Nanobody edits against an archaeal ArnR1-like winged helix domain

A tryptophan on a strand, flanked by leucines and charged side chains, marks this site on the target, an ArnR1-like winged helix-turn-helix domain-containing protein from Archaea. Every structure and binding effect here is computed, not measured.

Target: MTRDRRSKLDLYADILEAIKEKSRKTHIVYKANLNFKRCEDYLQELKDNGLIKVKAHSPLQWDVTEKGKEFLEKYDQLRDLLPR

Starting nanobody: QVQLQESGGGLVQAGGSLRLSCATSTHLSSGYAVAWFRQAPGKEREFVAVLYFSFDIIDYANSVKNRFTISRDNAKNTVYLQMNSLKPEDTAVYYCAAALYLEDFRDLREYGNWGQGTQVTVSS

The predicted pose of the binder on its target:
């Protein structure tokens, strides 16, 4: 079974939406259909690109930055242009 | 199974410094947290400091902030706790602990690997 055929942009959007809902890593793993290692790798990428930031350390929590919110807006706009 | 060994404890006068070491039996990859906890006689074990290998996250208990510094030497598989401006209230057995993919770094119940402890005694 091929569970993760999402583009990188789709994965980023899924993770950002999961963080907006509930910023705990366990929740992000569940909602974005990842495992812990992949989740940490993508969180590092998103942080390095300025799309998320650390909100708290104990427990570890994340916030979506203004750039991350802008990413989601543009992502949704691109999706809306595509035929269904 | 990773093994942890603390060293560097001892007797020191108030205002002095000590550096504790936590040597790990193997290299710890990203995703690990290594933390220091301490336990004074008659008290519960309490959080001191943590280094999370992912994201370069470091956190300290308020009581030791700006006096203690946690760090690591990747080549030596060792995490350090530099303790400066020591006070009699810092007297305790200090333990290092490790866990993988931890979210709540201050919760001692989430750590599955512990060292045997090293005594730190600060005289007035």
């Amino acid at each position: 079974m091929t569970r993760d055929r999402r583009s990188k942009l789709d994965l980023y959007a899924d993770i950002l939406e999961a963080i907006k809902e509930k910023s705990r890593k366990t929740h992000i793993v569940y909602k974005a259909n990842l495992n812990f290692k992949r989740c940490e790798d993508y969180l590092q990428e998103l942080k390095d690109n300025g799309l998320i930031k650390v909100k708290a350390h104990s427990p570890l929590q994340w916030d979506v930055t203004e750039k991350g919110k802008e990413f989601l807006e543009k992502y949704d706009q691109l999706r809306d242009l595509l035929p269904r | 199974q990773v093994q942890l060994q603390e060293s560097g404890g001892g007797l020191v006068q108030a205002g002095g410094s000590l550096r504790l070491s936590c040597a790990t039996s193997t290299h710890l990859s990203s995703g690990y947290a290594v933390a220091w906890f301490r336990q004074a006689p008659g008290k519960e074990r309490e959080f001191v400091a943590v280094l999370y290998f992912s994201f370069d996250i470091i956190d300290y208990a308020n009581s030791v902030k700006n006096r203690f510094t946690i760090s690591r030497d990747n080549a030596k598989n060792t995490v350090y706790l530099q303790m400066n401006s020591l006070k009699p209230e810092d007297t305790a057995v200090y333990y290092c602990a490790a866990a993988l993919y931890l979210e709540d770094f201050r919760d001692l119940r989430e750590y599955g690997n512990w060292g045997q402890g090293t005594q730190v005694t600060v005289s007035s």

Numbering is sequential along each chain, not an antibody scheme. The nanobody starts with Phe55 of CDR2 against the target's Trp62, and Glu103 of CDR3 salt-bridged to the target's Arg24. All edits are to the nanobody, and each mutant is compared with the working design, the best so far.

With aspartate 104 to threonine and arginine 106 to lysine in CDR3, predicted binding stays level. Threonine settles against the target's Pro59, which aspartate only grazed, while lysine nearly loses arginine's contact with the target's Ser58. Neither edit is kept.

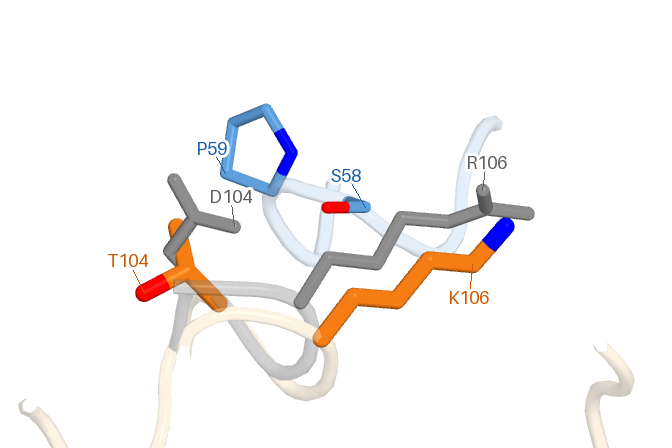
Aspartate 104 to threonine and arginine 106 to lysine by target Ser58 and Pro59, with old side chains gray, new ones orange and target residues blue. Each close-up shows one of several predicted models, with close polar atoms joined by dashes; some don't hold up in repeat predictions, and the text doesn't count them.

The mutant with aspartate 59 to glutamine in CDR2 and aspartate 104 to tyrosine is predicted to associate less readily. Both aspartates only brushed the target's loop around Ser58. The mutant has no reliable modelled position, so contacts cannot explain the drop.

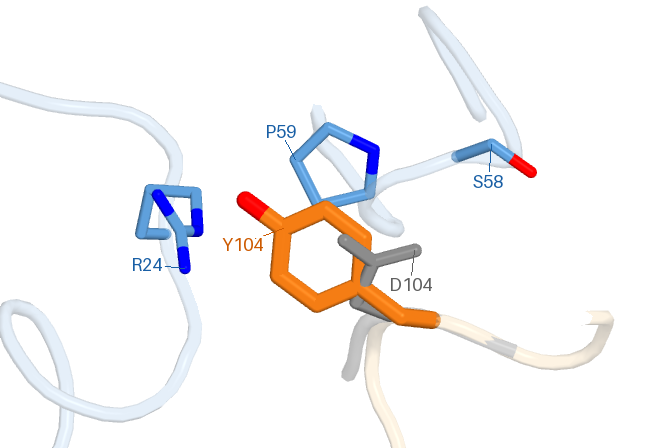
Aspartate 104 to tyrosine, with target Arg24, Ser58 and Pro59.

For phenylalanine 55 to methionine with aspartate 59 to isoleucine, the computed call is unfavorable. The ring lay against the target's Glu40, Leu43, Gln44, Leu60 and Trp62. Flexible methionine may fill that space less well, but the docking is too uncertain to tell.

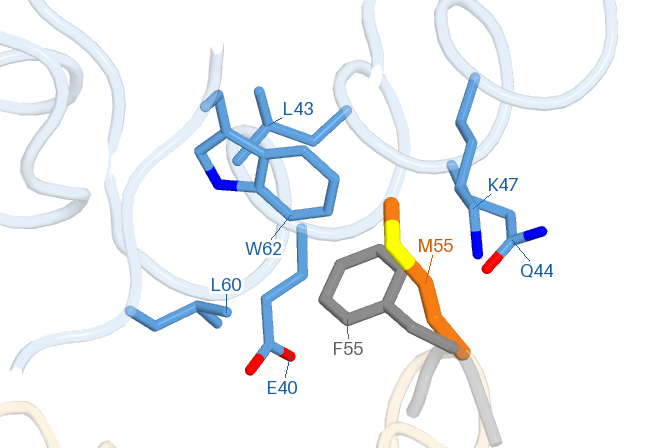
Phenylalanine 55 to methionine, with target Leu43, Leu60 and Trp62.

With leucine 102 to alanine and phenylalanine 105 to leucine in CDR3, predicted binding rises sharply. Leu102 hardly reached the target's Lys25, whereas alanine hydrogen-bonds to it through its backbone. Leu105 keeps the ring's contacts with target His57 and Leu60 and adds a backbone-to-backbone hydrogen bond with His57. Smaller side chains may let the loop sit closer. Nanobody Phe55 also trades target Leu60 for Lys47. The pair enters the working design.

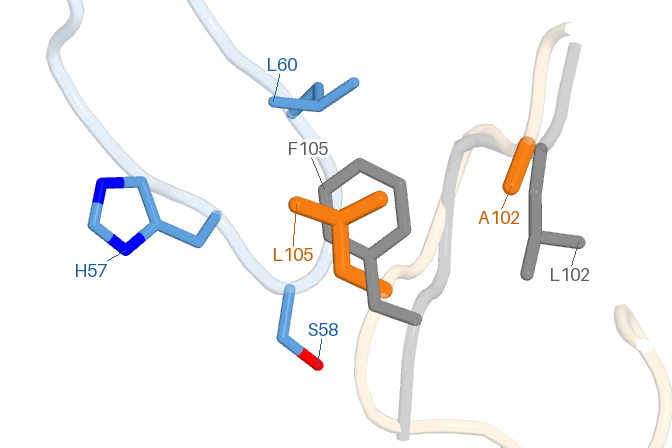
Phenylalanine 105 to leucine and leucine 102 to alanine, with target His57, Ser58 and Leu60.

The mutant with serine 54 to alanine in CDR2 and tyrosine 101 to glutamate in CDR3 is expected to associate far less readily. Serine hydrogen-bonded to the target's Glu40, and tyrosine covered its Phe36, Lys37 and Glu40. No dependable pose emerges, but removing a hydroxyl and bringing an acid near Glu40 could both hurt.

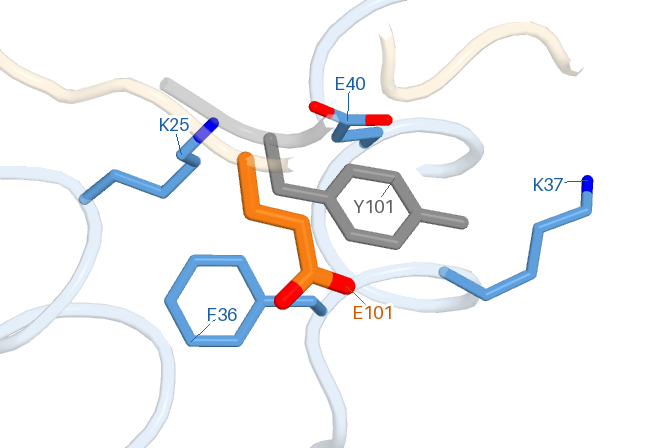
Tyrosine 101 to glutamate, with target Phe36, Lys37 and Glu40.

For tyrosine 52 to tryptophan in CDR2 with aspartate 59 to leucine, the computed call is strongly unfavorable. Tyr52 hydrogen-bonded to the target's Lys25 and Glu40, and Asp59 by now bonds to its His57. Leucine has no polar side chain to offer and tryptophan may crowd the site, though the mutant cannot be placed reliably.

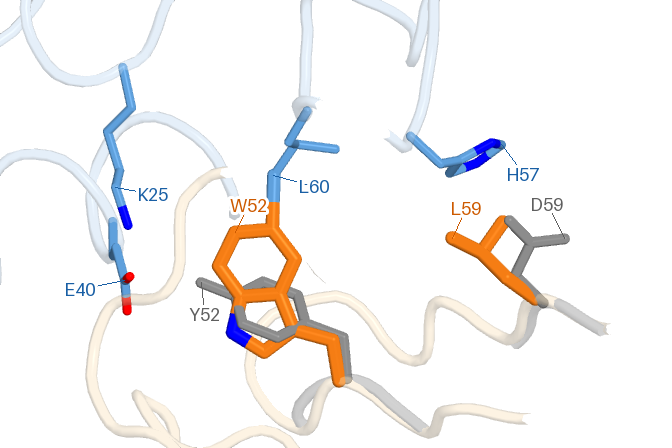
Tyrosine 52 to tryptophan and aspartate 59 to leucine, with target Lys25, Glu40 and His57.

With phenylalanine 55 to methionine and aspartate 59 to glutamate, predicted binding falls steeply. Glutamate preserves the bond to target His57. Methionine still reaches target Leu43, Lys47 and Trp62, but no longer lies against Glu40 and Gln44. That suggests the broad ring matters, without isolating it.

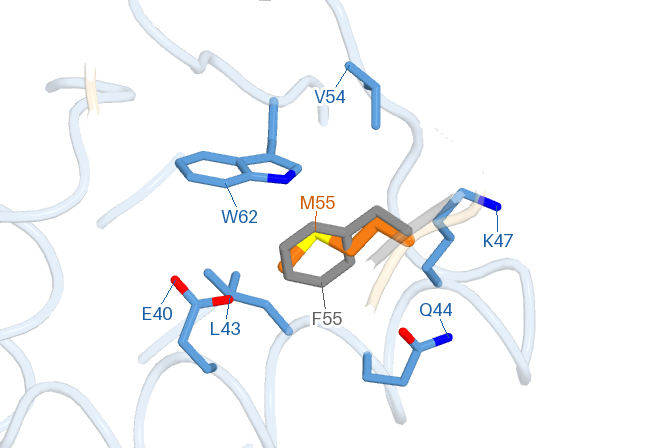
Phenylalanine 55 to methionine, with target Glu40, Leu43, Gln44 and Trp62.

The mutant with serine 30 to asparagine in CDR1 and phenylalanine 53 to tryptophan in CDR2 is predicted to associate far more readily. Position 30 merely shifts from skimming the target's Glu40 to skimming its Gln44, and neither ring at 53 holds a steady target contact. The contacts do not explain the gain. Both edits join the working design.

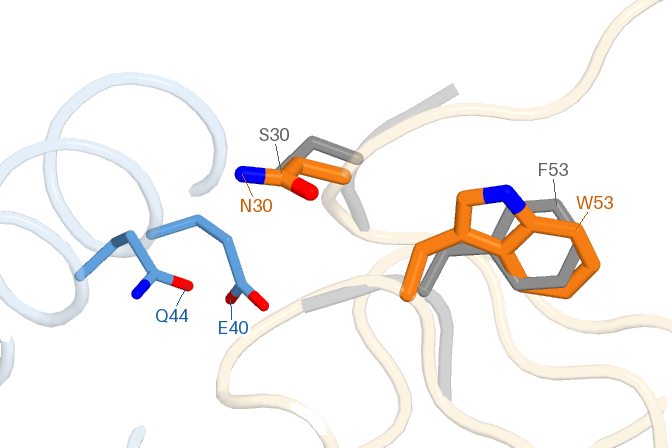
Serine 30 to asparagine and phenylalanine 53 to tryptophan, with target Glu40 and Gln44.

For tyrosine 52 to lysine with tyrosine 101 to lysine, the computed call is strongly unfavorable. Lys52 makes a salt bridge with target Glu40 but sits near the like-charged Lys25, where tyrosine bonded to both. Lys101 retains only target Phe36, and nanobody Ala102 loses its backbone bond. The salt bridge apparently cannot cover these costs.

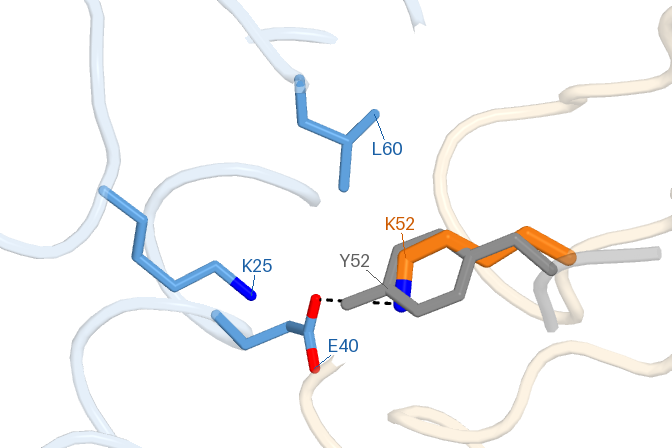
Tyrosine 52 to lysine, with target Lys25, Glu40 and Leu60.

With phenylalanine 55 to leucine and leucine 105 to isoleucine, predicted binding falls a long way. Ile105 keeps its predecessor's contacts, while Leu55 misses the target's Glu40 and Val54, which the ring reached. Hydrophobicity alone is probably not enough at 55.

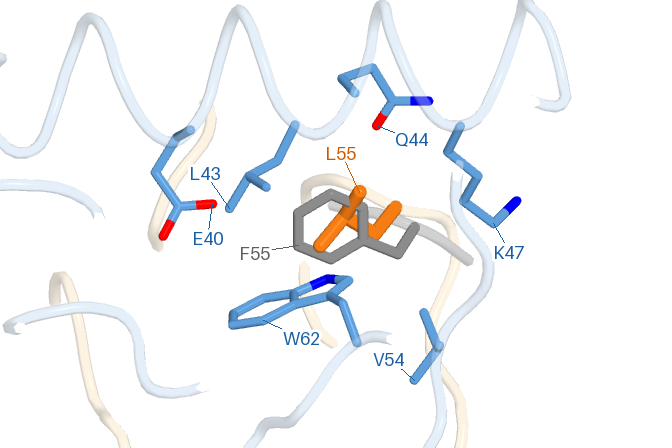
Phenylalanine 55 to leucine, with target Glu40, Val54 and Trp62.

The mutant with tyrosine 52 to glutamate and leucine 105 to isoleucine is expected to associate less readily. Glu52 gives up tyrosine's hydrogen bonds and faces the like charge of target Glu40. Ile105, branched close to the main chain, here loses the backbone bond to target His57. Either could contribute.

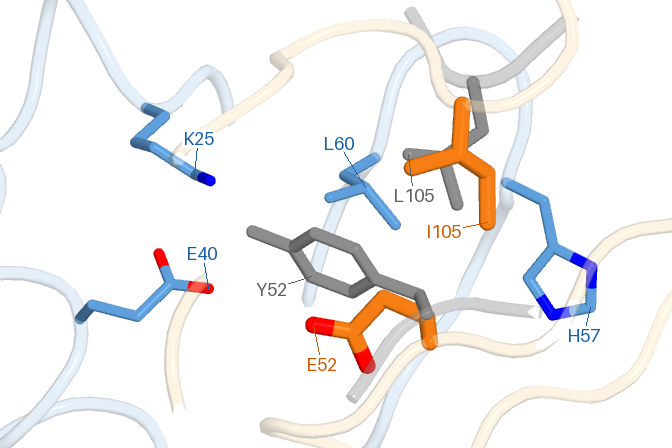
Leucine 105 to isoleucine and tyrosine 52 to glutamate, with target Lys25, Glu40, His57 and Leu60.

For tyrosine 52 to aspartate with arginine 106 to histidine, the computed call is neutral. Histidine keeps arginine's contact with target Ser58. Asp52 also drops tyrosine's bonds and nears target Glu40, but new hydrogen bonds may compensate: nanobody Asn30 to target Asp41 and Gln44, and the nanobody's Ser54 backbone to Gln44. The working design stands.

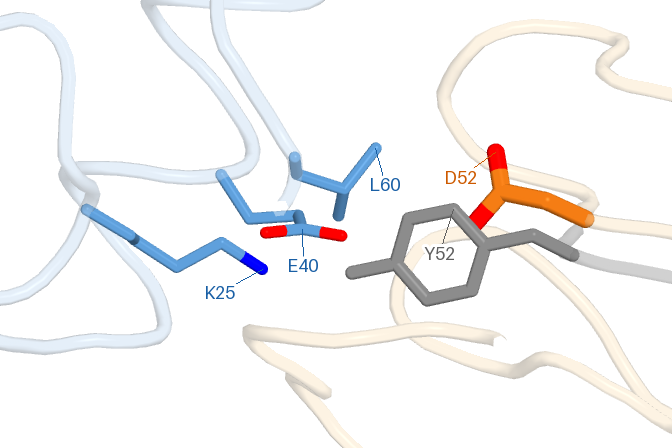
Tyrosine 52 to aspartate, with target Lys25, Glu40 and Leu60.

With tyrosine 52 to phenylalanine and leucine 105 to isoleucine, predicted binding falls. Lacking the hydroxyl, Phe52 still touches target Leu60 but cannot bond to Lys25 or Glu40. Ile105 again loses the backbone bond to target His57, so the hydroxyl's share is unclear.

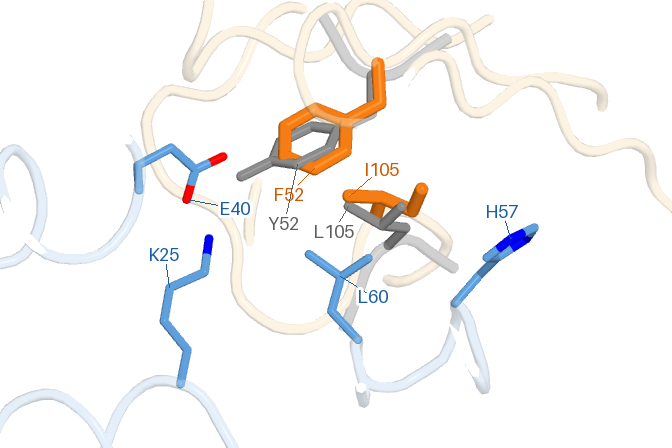
Tyrosine 52 to phenylalanine and leucine 105 to isoleucine, with target Lys25, Glu40, His57 and Leu60.

The mutant with tyrosine 52 to leucine and tyrosine 101 to tryptophan is predicted to associate less readily. Trp101 covers the same target residues as tyrosine, but Leu52 keeps only target Leu60. Nanobody Glu103 also loses its bond to the backbone of target Thr26, so the cost may extend beyond the edited positions.

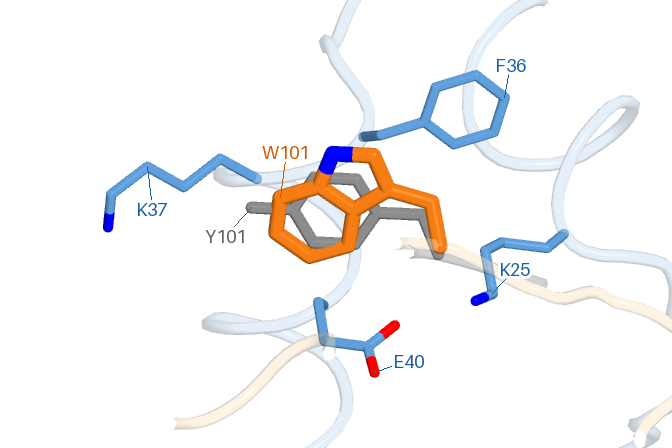
Tyrosine 101 to tryptophan, with target Phe36, Lys37 and Glu40.

For tryptophan 53 to leucine with tyrosine 101 to glycine, the computed call is strongly unfavorable. Position 53 still has no steady partner on the target. Glycine leaves target Phe36, Lys37 and Glu40 without tyrosine's cover, a plausible cause, although undoing part of an earlier gain at 53 may matter too.

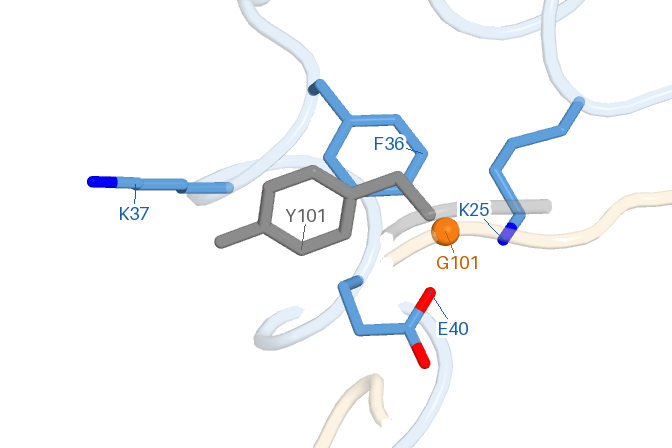
Tyrosine 101 to glycine, with target Lys25, Phe36, Lys37 and Glu40.

With tyrosine 52 to phenylalanine and tyrosine 101 to arginine, predicted binding falls. Phe52 again lacks the hydroxyl's bonds. Arginine, like tyrosine, lies along target Phe36 and Lys37, and it adds a salt bridge to Glu40, but its charge sits close to that of Lys37.

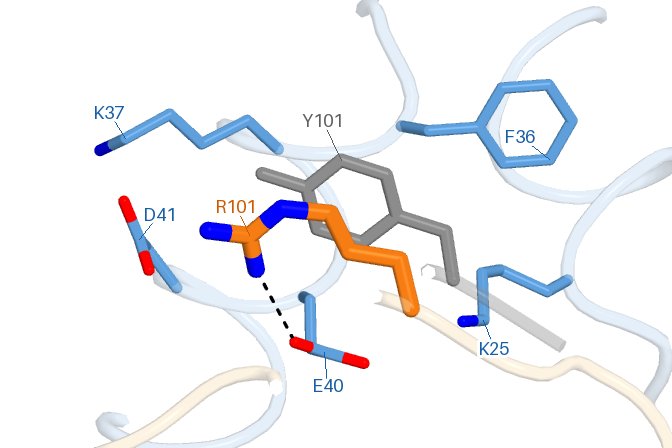
Tyrosine 101 to arginine, with target Phe36, Lys37, Glu40 and Asp41.

The mutant with tyrosine 52 to phenylalanine and tyrosine 101 to asparagine is expected to associate far less readily. Phe52 holds only target Leu60, and short Asn101 scarcely reaches target Lys25 and Phe36. Only position 101 differs from the previous mutant, so the larger drop suggests that reach across this patch matters.

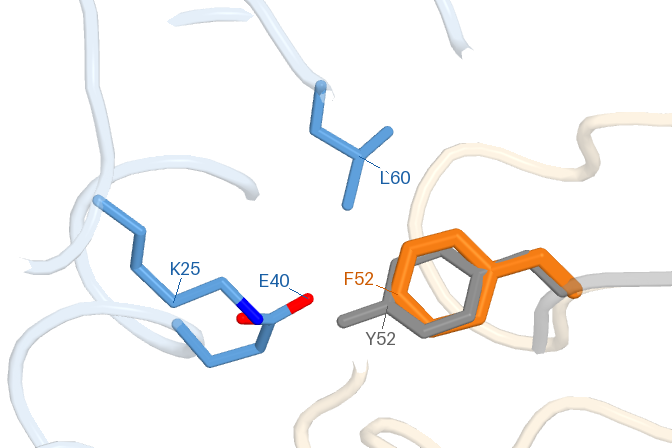
Tyrosine 52 to phenylalanine, with target Lys25, Glu40 and Leu60.

The best design overall carries leucine 102 to alanine, phenylalanine 105 to leucine, serine 30 to asparagine and phenylalanine 53 to tryptophan. It is predicted to bind far better than the start, with a confidently modelled interface.

Final nanobody: QVQLQESGGGLVQAGGSLRLSCATSTHLSNGYAVAWFRQAPGKEREFVAVLYWSFDIIDYANSVKNRFTISRDNAKNTVYLQMNSLKPEDTAVYYCAAALYAEDLRDLREYGNWGQGTQVTVSS

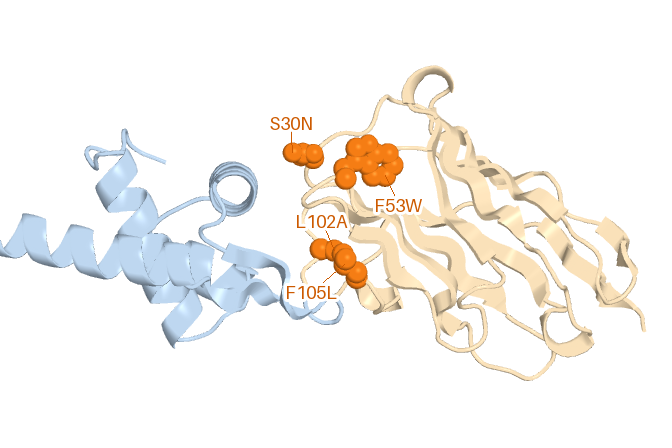
The final complex, target pale blue and nanobody pale orange, with side chains that differ from the start as orange spheres.

Bearing in mind that edits came in pairs, the predictions favor phenylalanine at nanobody position 55, against target Leu43 and Trp62, and a large, flat side chain at 101, preferably tyrosine, over target Phe36, Lys37 and Glu40. Tyrosine suits 52, bonding to target Lys25 and Glu40, although one aspartate mutant holds level. Nanobody Ser54, Asp59 and Glu103 supply polar links to target Glu40, His57 and Arg24 respectively, though Glu103 is never varied.

The predictions also favor alanine at 102 with leucine at 105, whose backbones bond to the target, and asparagine at 30 with tryptophan at 53, for reasons the contacts leave open. Position 106 appears tolerant. They argue against methionine or leucine at 55, small or charged residues at 101, isoleucine at 105, and trading a tyrosine for a salt bridge to target Glu40 when a target lysine sits next door.